# An antibody Fv against a Coriobacteriales barstar domain protein

The site on this barstar domain protein from Coriobacteriales posed a problem of mixed chemistry: lysines, arginines and glutamates lay among hydrophobic side chains and exposed backbone. Covering a charge strips away its water, so a binder had to repay that cost while also fitting the nonpolar surface. All structures and binding effects described here were computed, not measured.

Target: MTDVVERPRYILSAKKMSDRNKALDYMYETLPLPSDGGRNLDAIADLMGELPSCVIELRHVELLDGNGPLAEWGLQLRRMLFDTALQRDDLDLVIVR

Starting Fv: VH: EVQLVESGGGLVQPGGSLRLSCAASGFTLYDNYIHWVRQAPGKGLEWIGEIYDKQDYTNVHEKFKDRFTISVDKAKNSAYLQMNSLRAEDTAVYYCTREFDFGNPSAGLDVWGQGTLVTVSS VL: DIQLTQSPSSLSASVGDRVTITCRASESLSSVNGNLLQWYQQKPGKAPKLLIYAGSNLQSGVPSRFSGSGSGTDFTLTISSLQPEDFATYYCQQDEDDPTFGQGTKLEIK

Modelled complex:
Amino acid sequence: MTDVVERPRYILSAKKMSDRNKALDYMYETLPLPSDGGRNLDAIADLMGELPSCVIELRHVELLDGNGPLAEWGLQLRRMLFDTALQRDDLDLVIVR
Amino acid sequence: EVQLVESGGGLVQPGGSLRLSCAASGFTLYDNYIHWVRQAPGKGLEWIGEIYDKQDYTNVHEKFKDRFTISVDKAKNSAYLQMNSLRAEDTAVYYCTREFDFGNPSAGLDVWGQGTLVTVSS
Amino acid sequence: DIQLTQSPSSLSASVGDRVTITCRASESLSSVNGNLLQWYQQKPGKAPKLLIYAGSNLQSGVPSRFSGSGSGTDFTLTISSLQPEDFATYYCQQDEDDPTFGQGTKLEIK
Repeated sequence: MTDVVERPRYILSAKKMSDRNKALDYMYETLPLPSDGGRNLDAIADLMGELPSCVIELRHVELLDGNGPLAEWGLQLRRMLFDTALQRDDLDLVIVR
Repeated sequence: EVQLVESGGGLVQPGGSLRLSCAASGFTLYDNYIHWVRQAPGKGLEWIGEIYDKQDYTNVHEKFKDRFTISVDKAKNSAYLQMNSLRAEDTAVYYCTREFDFGNPSAGLDVWGQGTLVTVSS
Repeated sequence: DIQLTQSPSSLSASVGDRVTITCRASESLSSVNGNLLQWYQQKPGKAPKLLIYAGSNLQSGVPSRFSGSGSGTDFTLTISSLQPEDFATYYCQQDEDDPTFGQGTKLEIK
């Protein structure tokens, strides 16, 4: 069978990340991550390493600049997302404003 | 009981300025995304910009960025659209509206004010 | 900006007709976690009213004769049995990027 399958695209918007707990809930709801995963950035990074090939569209990345309601944790989240995508050829992070 | 009411529209000369108000009741503006949308007579809807005051976030469309500013006064539970250097093509009914989060990723503009008319003419 | 083109720009129909309005986007509005397209109804002198969110979900208080469908770049609003109060202008709107609206479809009584 020679079916061609488009890679799944997930939309991850920083507009939905008004505090740390909401951001964690949102990421687990949005990405196909196990629901019993750890509630920290290291745990999410590890789980993202196990994701199937996909595209993640990151919207409103400017809200994760260290000055928003997430402060420094938001900047760490942004760095984690970029670093995780750089480690894989089959996970593309697309920035949409 | 959720309501938005625009005010401040009127007649203004080209090159003039005008500040529109959007008063909310039944919810707090501070922690809701509020948008401004306009409609020229007999024309379609045009998005102007948005504000989420809780995150100190504003986003005004590039077309308006140099002339229009959006702000919130938390104490008055009101949003404002400051319009400068007005032109004839800015003649429109101006609406404020609330973005409602229906879950991921969807949102919609679920509450609209009645609109306020701005006429720019010499 | 993502451009939305509605078809038709206007149409005439009778009470009881099935009406279909389409919206075509310049870029895909679909993802695994949802479609980023809304439909609004606007009557003369009134503000728009949200009908459909996320391509196919009916807003609270909207009659079940309204439905939305589609994916990718092509979306459809259907009114299954037109009522007198449905004569209005209909707009699609995307929120994949800065919101944009279609040019509108005016639905008139025949």

Numbering is sequential along each chain and follows no antibody scheme. Each variant was made from the reference, meaning the best design up to that point.

## CDR-H3 and the light-chain loops

Compared with the starting design, the variant carrying heavy-chain P105R/light-chain D95Q showed a large loss of predicted affinity. Heavy-chain Pro105 had only grazed target Lys16, while the backbone of light-chain Asp95 had hydrogen-bonded to target Arg59. The variant could not be placed reliably on the target, and the effects of the two replacements could not be separated.

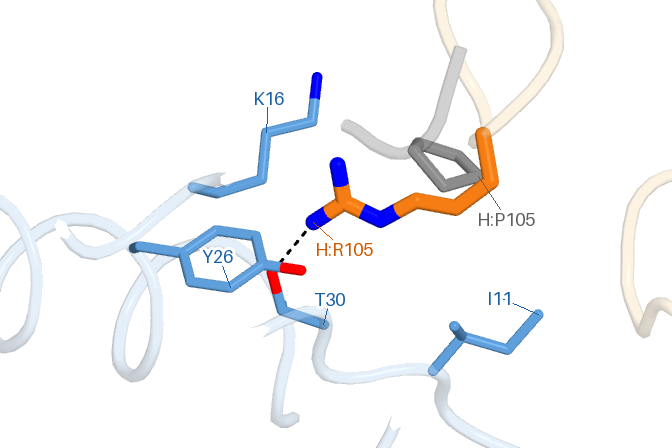
Heavy-chain P105R is shown near target Ile11, Lys16, Tyr26 and Thr30, with the old side chain gray, the new one orange and target residues blue. Each close-up shows one of several predicted models, with close polar atoms joined by dashes; a bond that most other predictions lack is treated as absent in the text.

Light-chain V32G was evaluated next and was predicted to bind far more weakly than the reference. Val32 had packed against target Pro8 and Tyr10 and formed a backbone-to-backbone hydrogen bond with target Arg9. No dependable pose emerged with glycine, which probably removed that packing and loosened the backbone pairing.

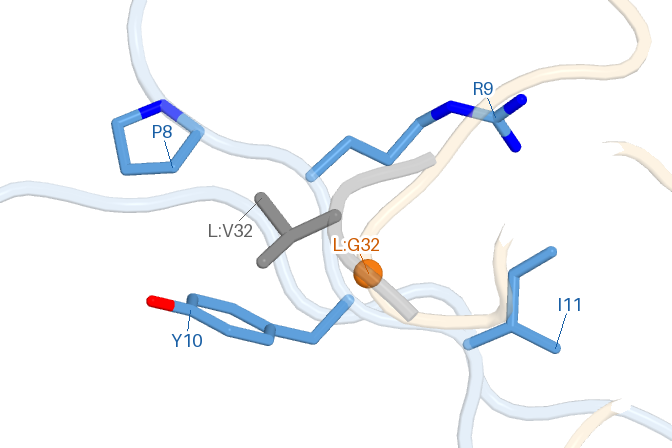
Light-chain V32G is overlaid on the reference pose beside target Pro8, Arg9, Tyr10 and Ile11.

With light-chain D98A, predicted affinity held about level, and the starting design remained the reference. Asp98 had formed a salt bridge with target Arg97, which alanine scarcely reached. The ion pair therefore seemed to contribute little overall.

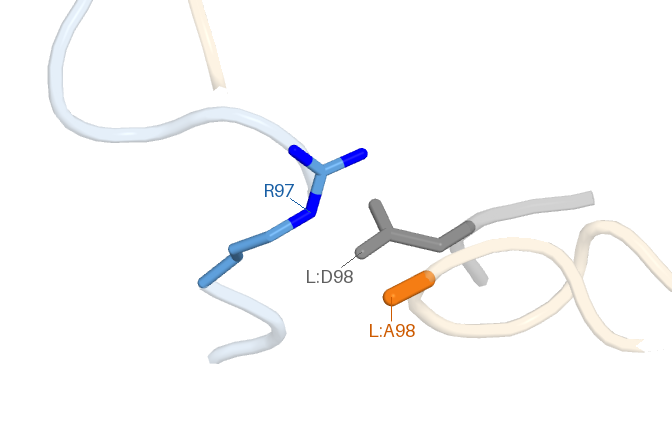
Light-chain D98A is shown beside target Arg97.

Relative to the reference, heavy-chain N104Y/light-chain S30R showed a large loss of computed affinity. Heavy-chain Asn104 had packed against and hydrogen-bonded to target Tyr26 and Thr30, and the backbone of light-chain Ser30 had bonded to target Arg9. Crowding by tyrosine or repulsion between arginines was plausible, but the pose was too uncertain to support either explanation.

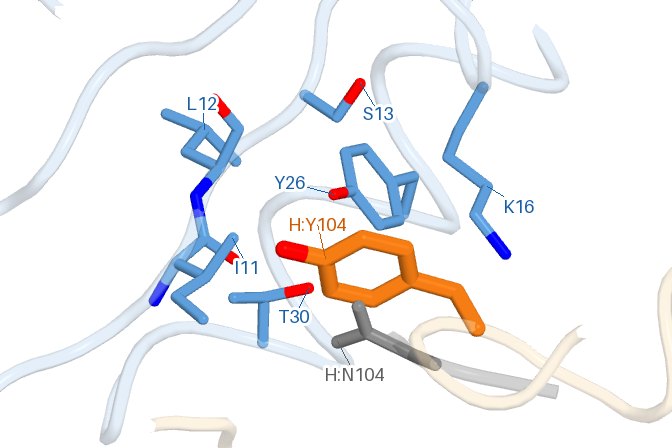
Heavy-chain N104Y is overlaid on the reference pose near target Lys16, Tyr26 and Thr30.

## CDR-H1, CDR-L1 and CDR-H3

The heavy-chain Y33F/light-chain S31G variant was predicted to bind more strongly and became the reference. Heavy-chain Phe33 gave up tyrosine's hydrogen bond to the backbone of target Lys15, but kept the packing there and also reached target Leu63. Light-chain Gly31 retained little of serine's contact with target Arg9 and Ile11.

Elsewhere, heavy-chain Lys54 met target Pro69, and heavy-chain Gln55 packed against target Leu63 and bonded to its backbone. Better seating of the heavy chain may have explained the gain, although neither replacement was tested alone.

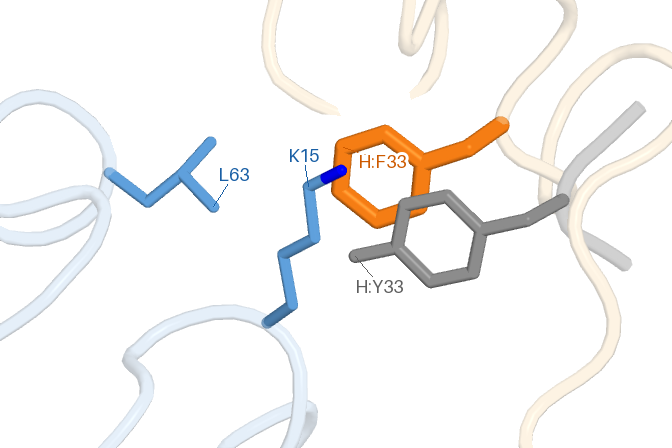
Heavy-chain Y33F is shown with target Lys15 and Leu63.

As a result of heavy-chain P105G, predicted affinity fell sharply, and proline was kept. Pro105 had only brushed target Lys16 and Arg59, so its contacts did not explain why the variant lacked a reliable pose. Proline restricts the backbone and may have held CDR-H3 in shape, which would also fit the earlier arginine variant.

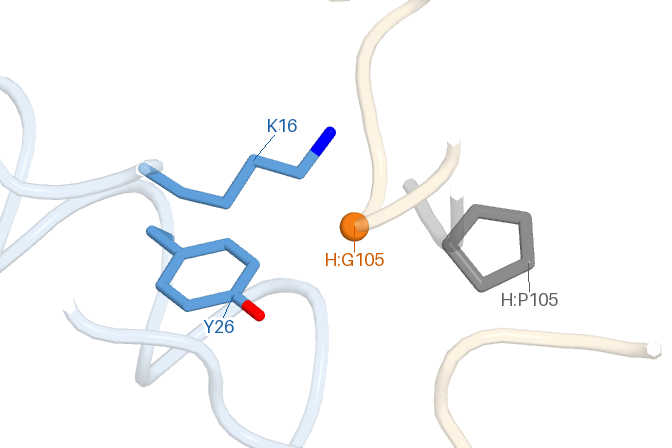
Heavy-chain P105G is overlaid on the reference pose near target Lys16 and Tyr26.

## CDR-L3 and the target's arginines

Compared with the reference, the variant carrying light-chain D98L gained predicted affinity and was carried forward. Leucine packed against target Arg97 in place of the salt bridge. Heavy-chain Asn59 lost its hydrogen bond to that arginine, while heavy-chain Gln55 gained contact with target Asn67. Because alanine had made little difference, the benefit probably came from leucine's larger nonpolar surface rather than simply from removing the charge.

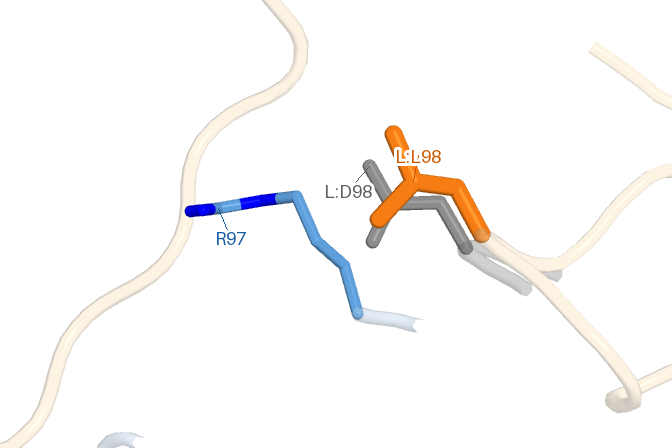
Light-chain D98L is shown beside target Arg97.

Light-chain E96V was modelled as binding more weakly than the reference and was set aside. Glu96 had formed a salt bridge with target Arg9 while lying close to the like charge of target Glu57. Valine kept the backbone hydrogen bond to target Arg59 but could form no ion pair, a loss that apparently outweighed any relief from repulsion.

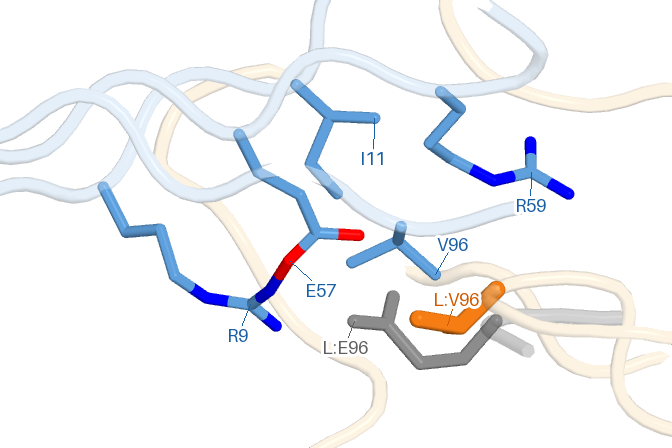
Light-chain E96V is shown among target Arg9, Glu57 and Arg59.

## Around target Lys15, Lys16 and Leu63

With heavy-chain F33I/Y57D, expected affinity dropped steeply. In the reference, Phe33 lay against target Lys15 and Leu63, and Tyr57 against target Glu62 and Leu63. The variant yielded no trustworthy pose. It had lost both rings and gained a negative charge that could approach target Glu62, and any of these changes might have contributed.

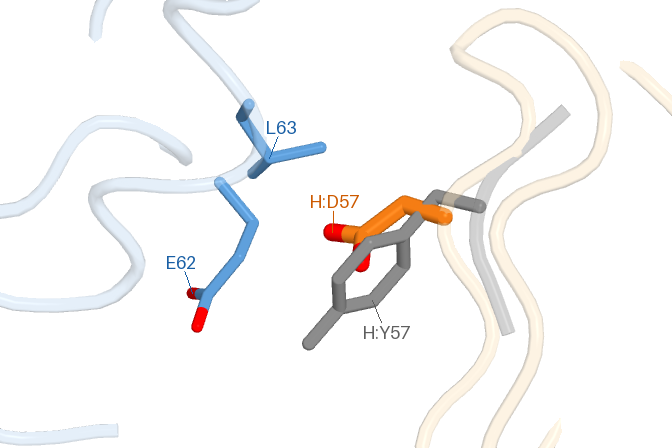
Heavy-chain Y57D is overlaid on the reference pose beside target Glu62 and Leu63.

Against the same reference, heavy-chain F33V showed a large loss of predicted affinity. Valine still touched target Lys15 but no longer reached Leu63. Heavy-chain Lys54 lost target Pro69, and heavy-chain Gln55 lost both its bond to the target Leu63 backbone and its contact with target Asn67. The aromatic ring thus appeared to support the neighbouring CDR-H2 contacts as well as its own.

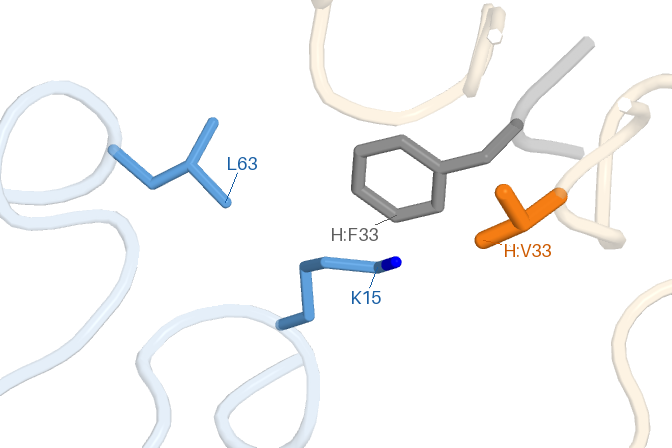
Heavy-chain F33V is shown with target Lys15 and Leu63.

The heavy-chain Q55R variant was predicted to bind more weakly than the reference. Gln55 had packed against target Leu63, Asn67 and Gly68 and hydrogen-bonded to target Asp65 and the Leu63 backbone. Arginine kept only the Leu63 interactions and added a bond to the backbone of target Met17.

Heavy-chain Asn104 gained packing with target Thr30, but heavy-chain Phe33 lost target Leu63 and light-chain Asp97 lost target Val96. The longer side chain may have shifted the overall fit.

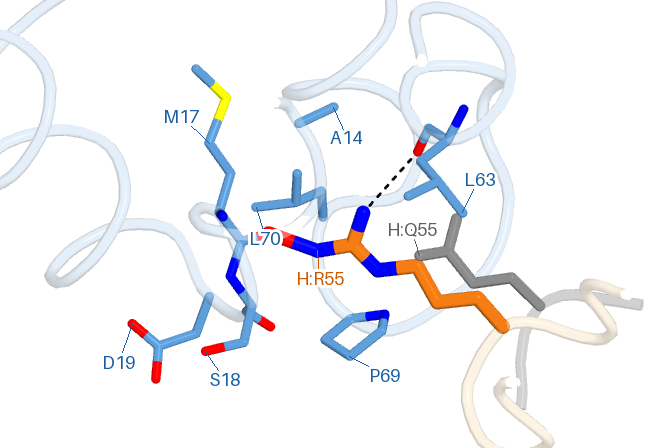
Heavy-chain Q55R is shown near target Met17, Leu63 and Pro69.

Following heavy-chain G103Q/light-chain S28Y, computed affinity decreased greatly. The backbone of heavy-chain Gly103 had bonded to target Lys16, whereas light-chain Ser28 had hardly touched target Arg9. Glutamine may have disfavoured a loop shape that glycine allowed, but with two replacements and no credible pose, the cause stayed open.

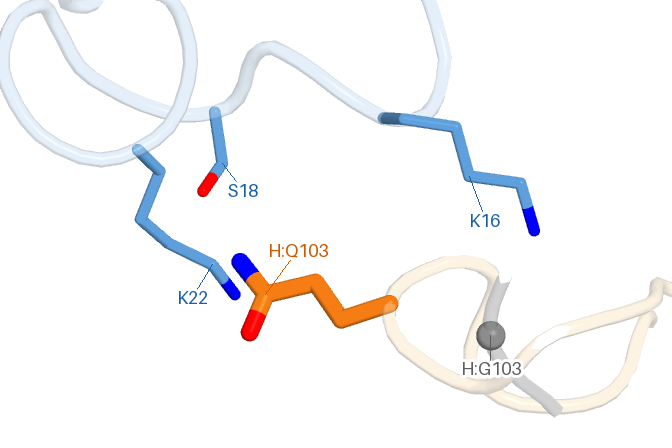
Heavy-chain G103Q is overlaid on the reference pose near target Lys16, Ser18 and Lys22.

Compared with the still unchanged reference, heavy-chain Y52A/Y57K lost much of its predicted affinity. Tyr52 had only skimmed target Leu63, while Tyr57 had rested on target Glu62 and Leu63. The variant could not be positioned with confidence. Both charges tried at position 57 had now accompanied large losses, suggesting that the ring mattered, though each came with another aromatic replacement.

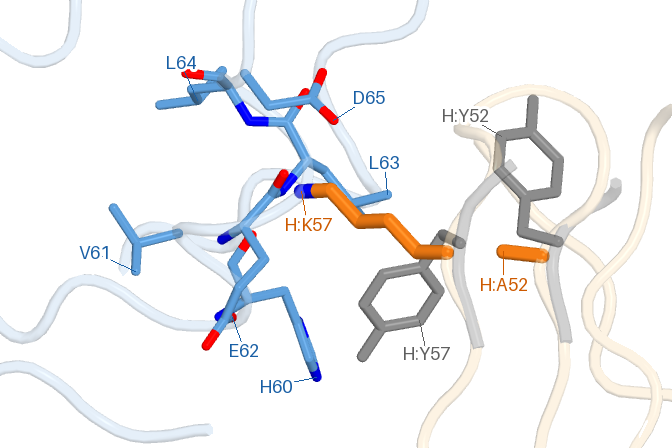
Heavy-chain Y52A/Y57K is overlaid on the reference pose near target Glu62, Leu63 and Asp65.

## Charged patches facing CDR-H3 and the light chain

The heavy-chain A107D/light-chain E96R variant was predicted to bind more strongly and became the reference. Heavy-chain Asp107 formed a salt bridge with target Lys16, which alanine had scarcely reached. Light-chain Arg96 packed against and paired with target Glu57 and kept the backbone bond to target Arg59, although it now lay near the like charge of target Arg9.

In the heavy chain, the backbone bond to target Lys16 passed from Gly103 to Asn104, while Asn104 lost packing with target Tyr26 and Gln55 with target Asn67. Either new ion pair, or both, could have supplied the gain.

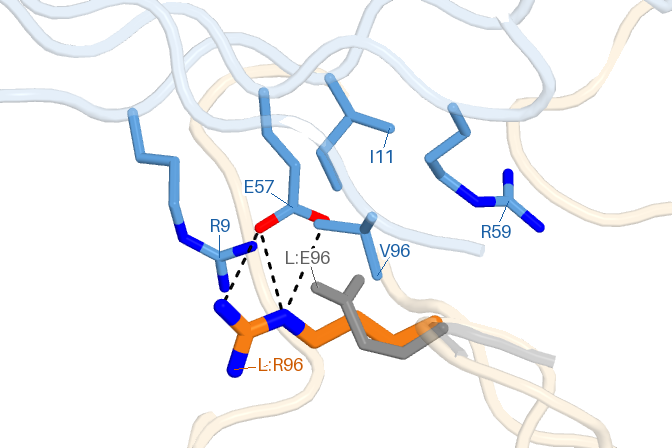
Light-chain E96R is shown among target Arg9, Glu57 and Arg59.

As a result of light-chain S30N/L98D, predicted affinity decreased sharply. Asn30 kept the backbone bond to target Arg9, but Asp98 made little contact with target Arg97 and did not recover its original salt bridge. Light-chain Asn33 lost packing with target Ile11, and light-chain Arg96 lost its packing with target Glu57 and its bond to target Arg59. This agreed with the earlier preference for leucine, although S30N may have shared responsibility.

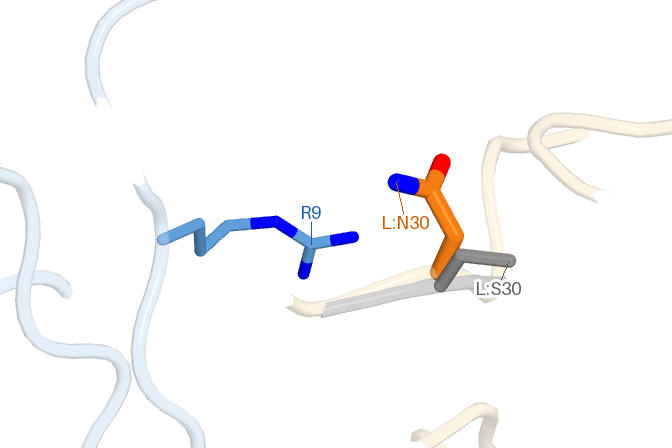
Light-chain S30N is shown beside target Arg9.

## The whole interface

The best design carried heavy-chain Y33F/A107D and light-chain S31G/E96R/D98L. It was predicted to bind far better than the starting Fv, with moderate confidence in the modelled interface.

Final Fv: VH: EVQLVESGGGLVQPGGSLRLSCAASGFTLYDNFIHWVRQAPGKGLEWIGEIYDKQDYTNVHEKFKDRFTISVDKAKNSAYLQMNSLRAEDTAVYYCTREFDFGNPSDGLDVWGQGTLVTVSS VL: DIQLTQSPSSLSASVGDRVTITCRASESLSGVNGNLLQWYQQKPGKAPKLLIYAGSNLQSGVPSRFSGSGSGTDFTLTISSLQPEDFATYYCQQDRDLPTFGQGTKLEIK

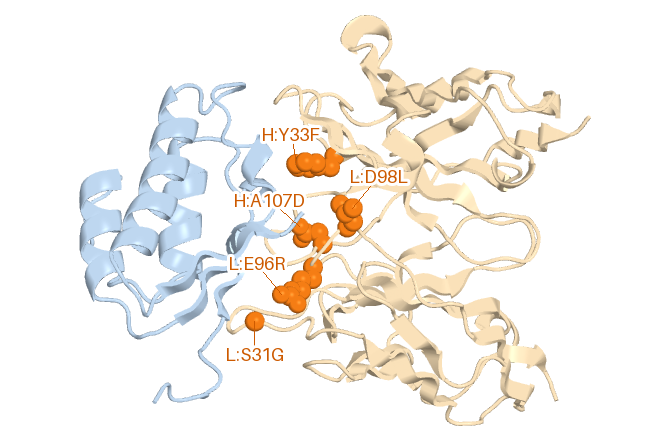
The final complex is shown with the target pale blue, the binder pale orange and side chains that differ from the start as orange spheres.

The predictions favoured a heavy chain that met the target's lysines with acids: Glu50 and Glu99 at target Lys15, and Asp101 and Asp107 at target Lys16. Around target Leu63, they favoured aromatic heavy-chain Phe33, neutral polar Gln55 and, less certainly, aromatic Tyr57.

In the light chain, they favoured hydrophobic Val32 against target Pro8 and Tyr10, Leu98 against target Arg97, and a charged residue at position 96 able to pair with target Arg9 or Glu57. Light-chain Asp1 and Asp97 supplied salt bridges to target Arg97 in the final model, but were never varied.

The predictions argued against glycine at light-chain 32 or heavy-chain 105, valine at heavy-chain 33 or light-chain 96, and arginine at heavy-chain 55. Bulkier residues at heavy-chain 103 and 104 and charges at heavy-chain 57 also looked unfavourable, though only on the evidence of paired replacements.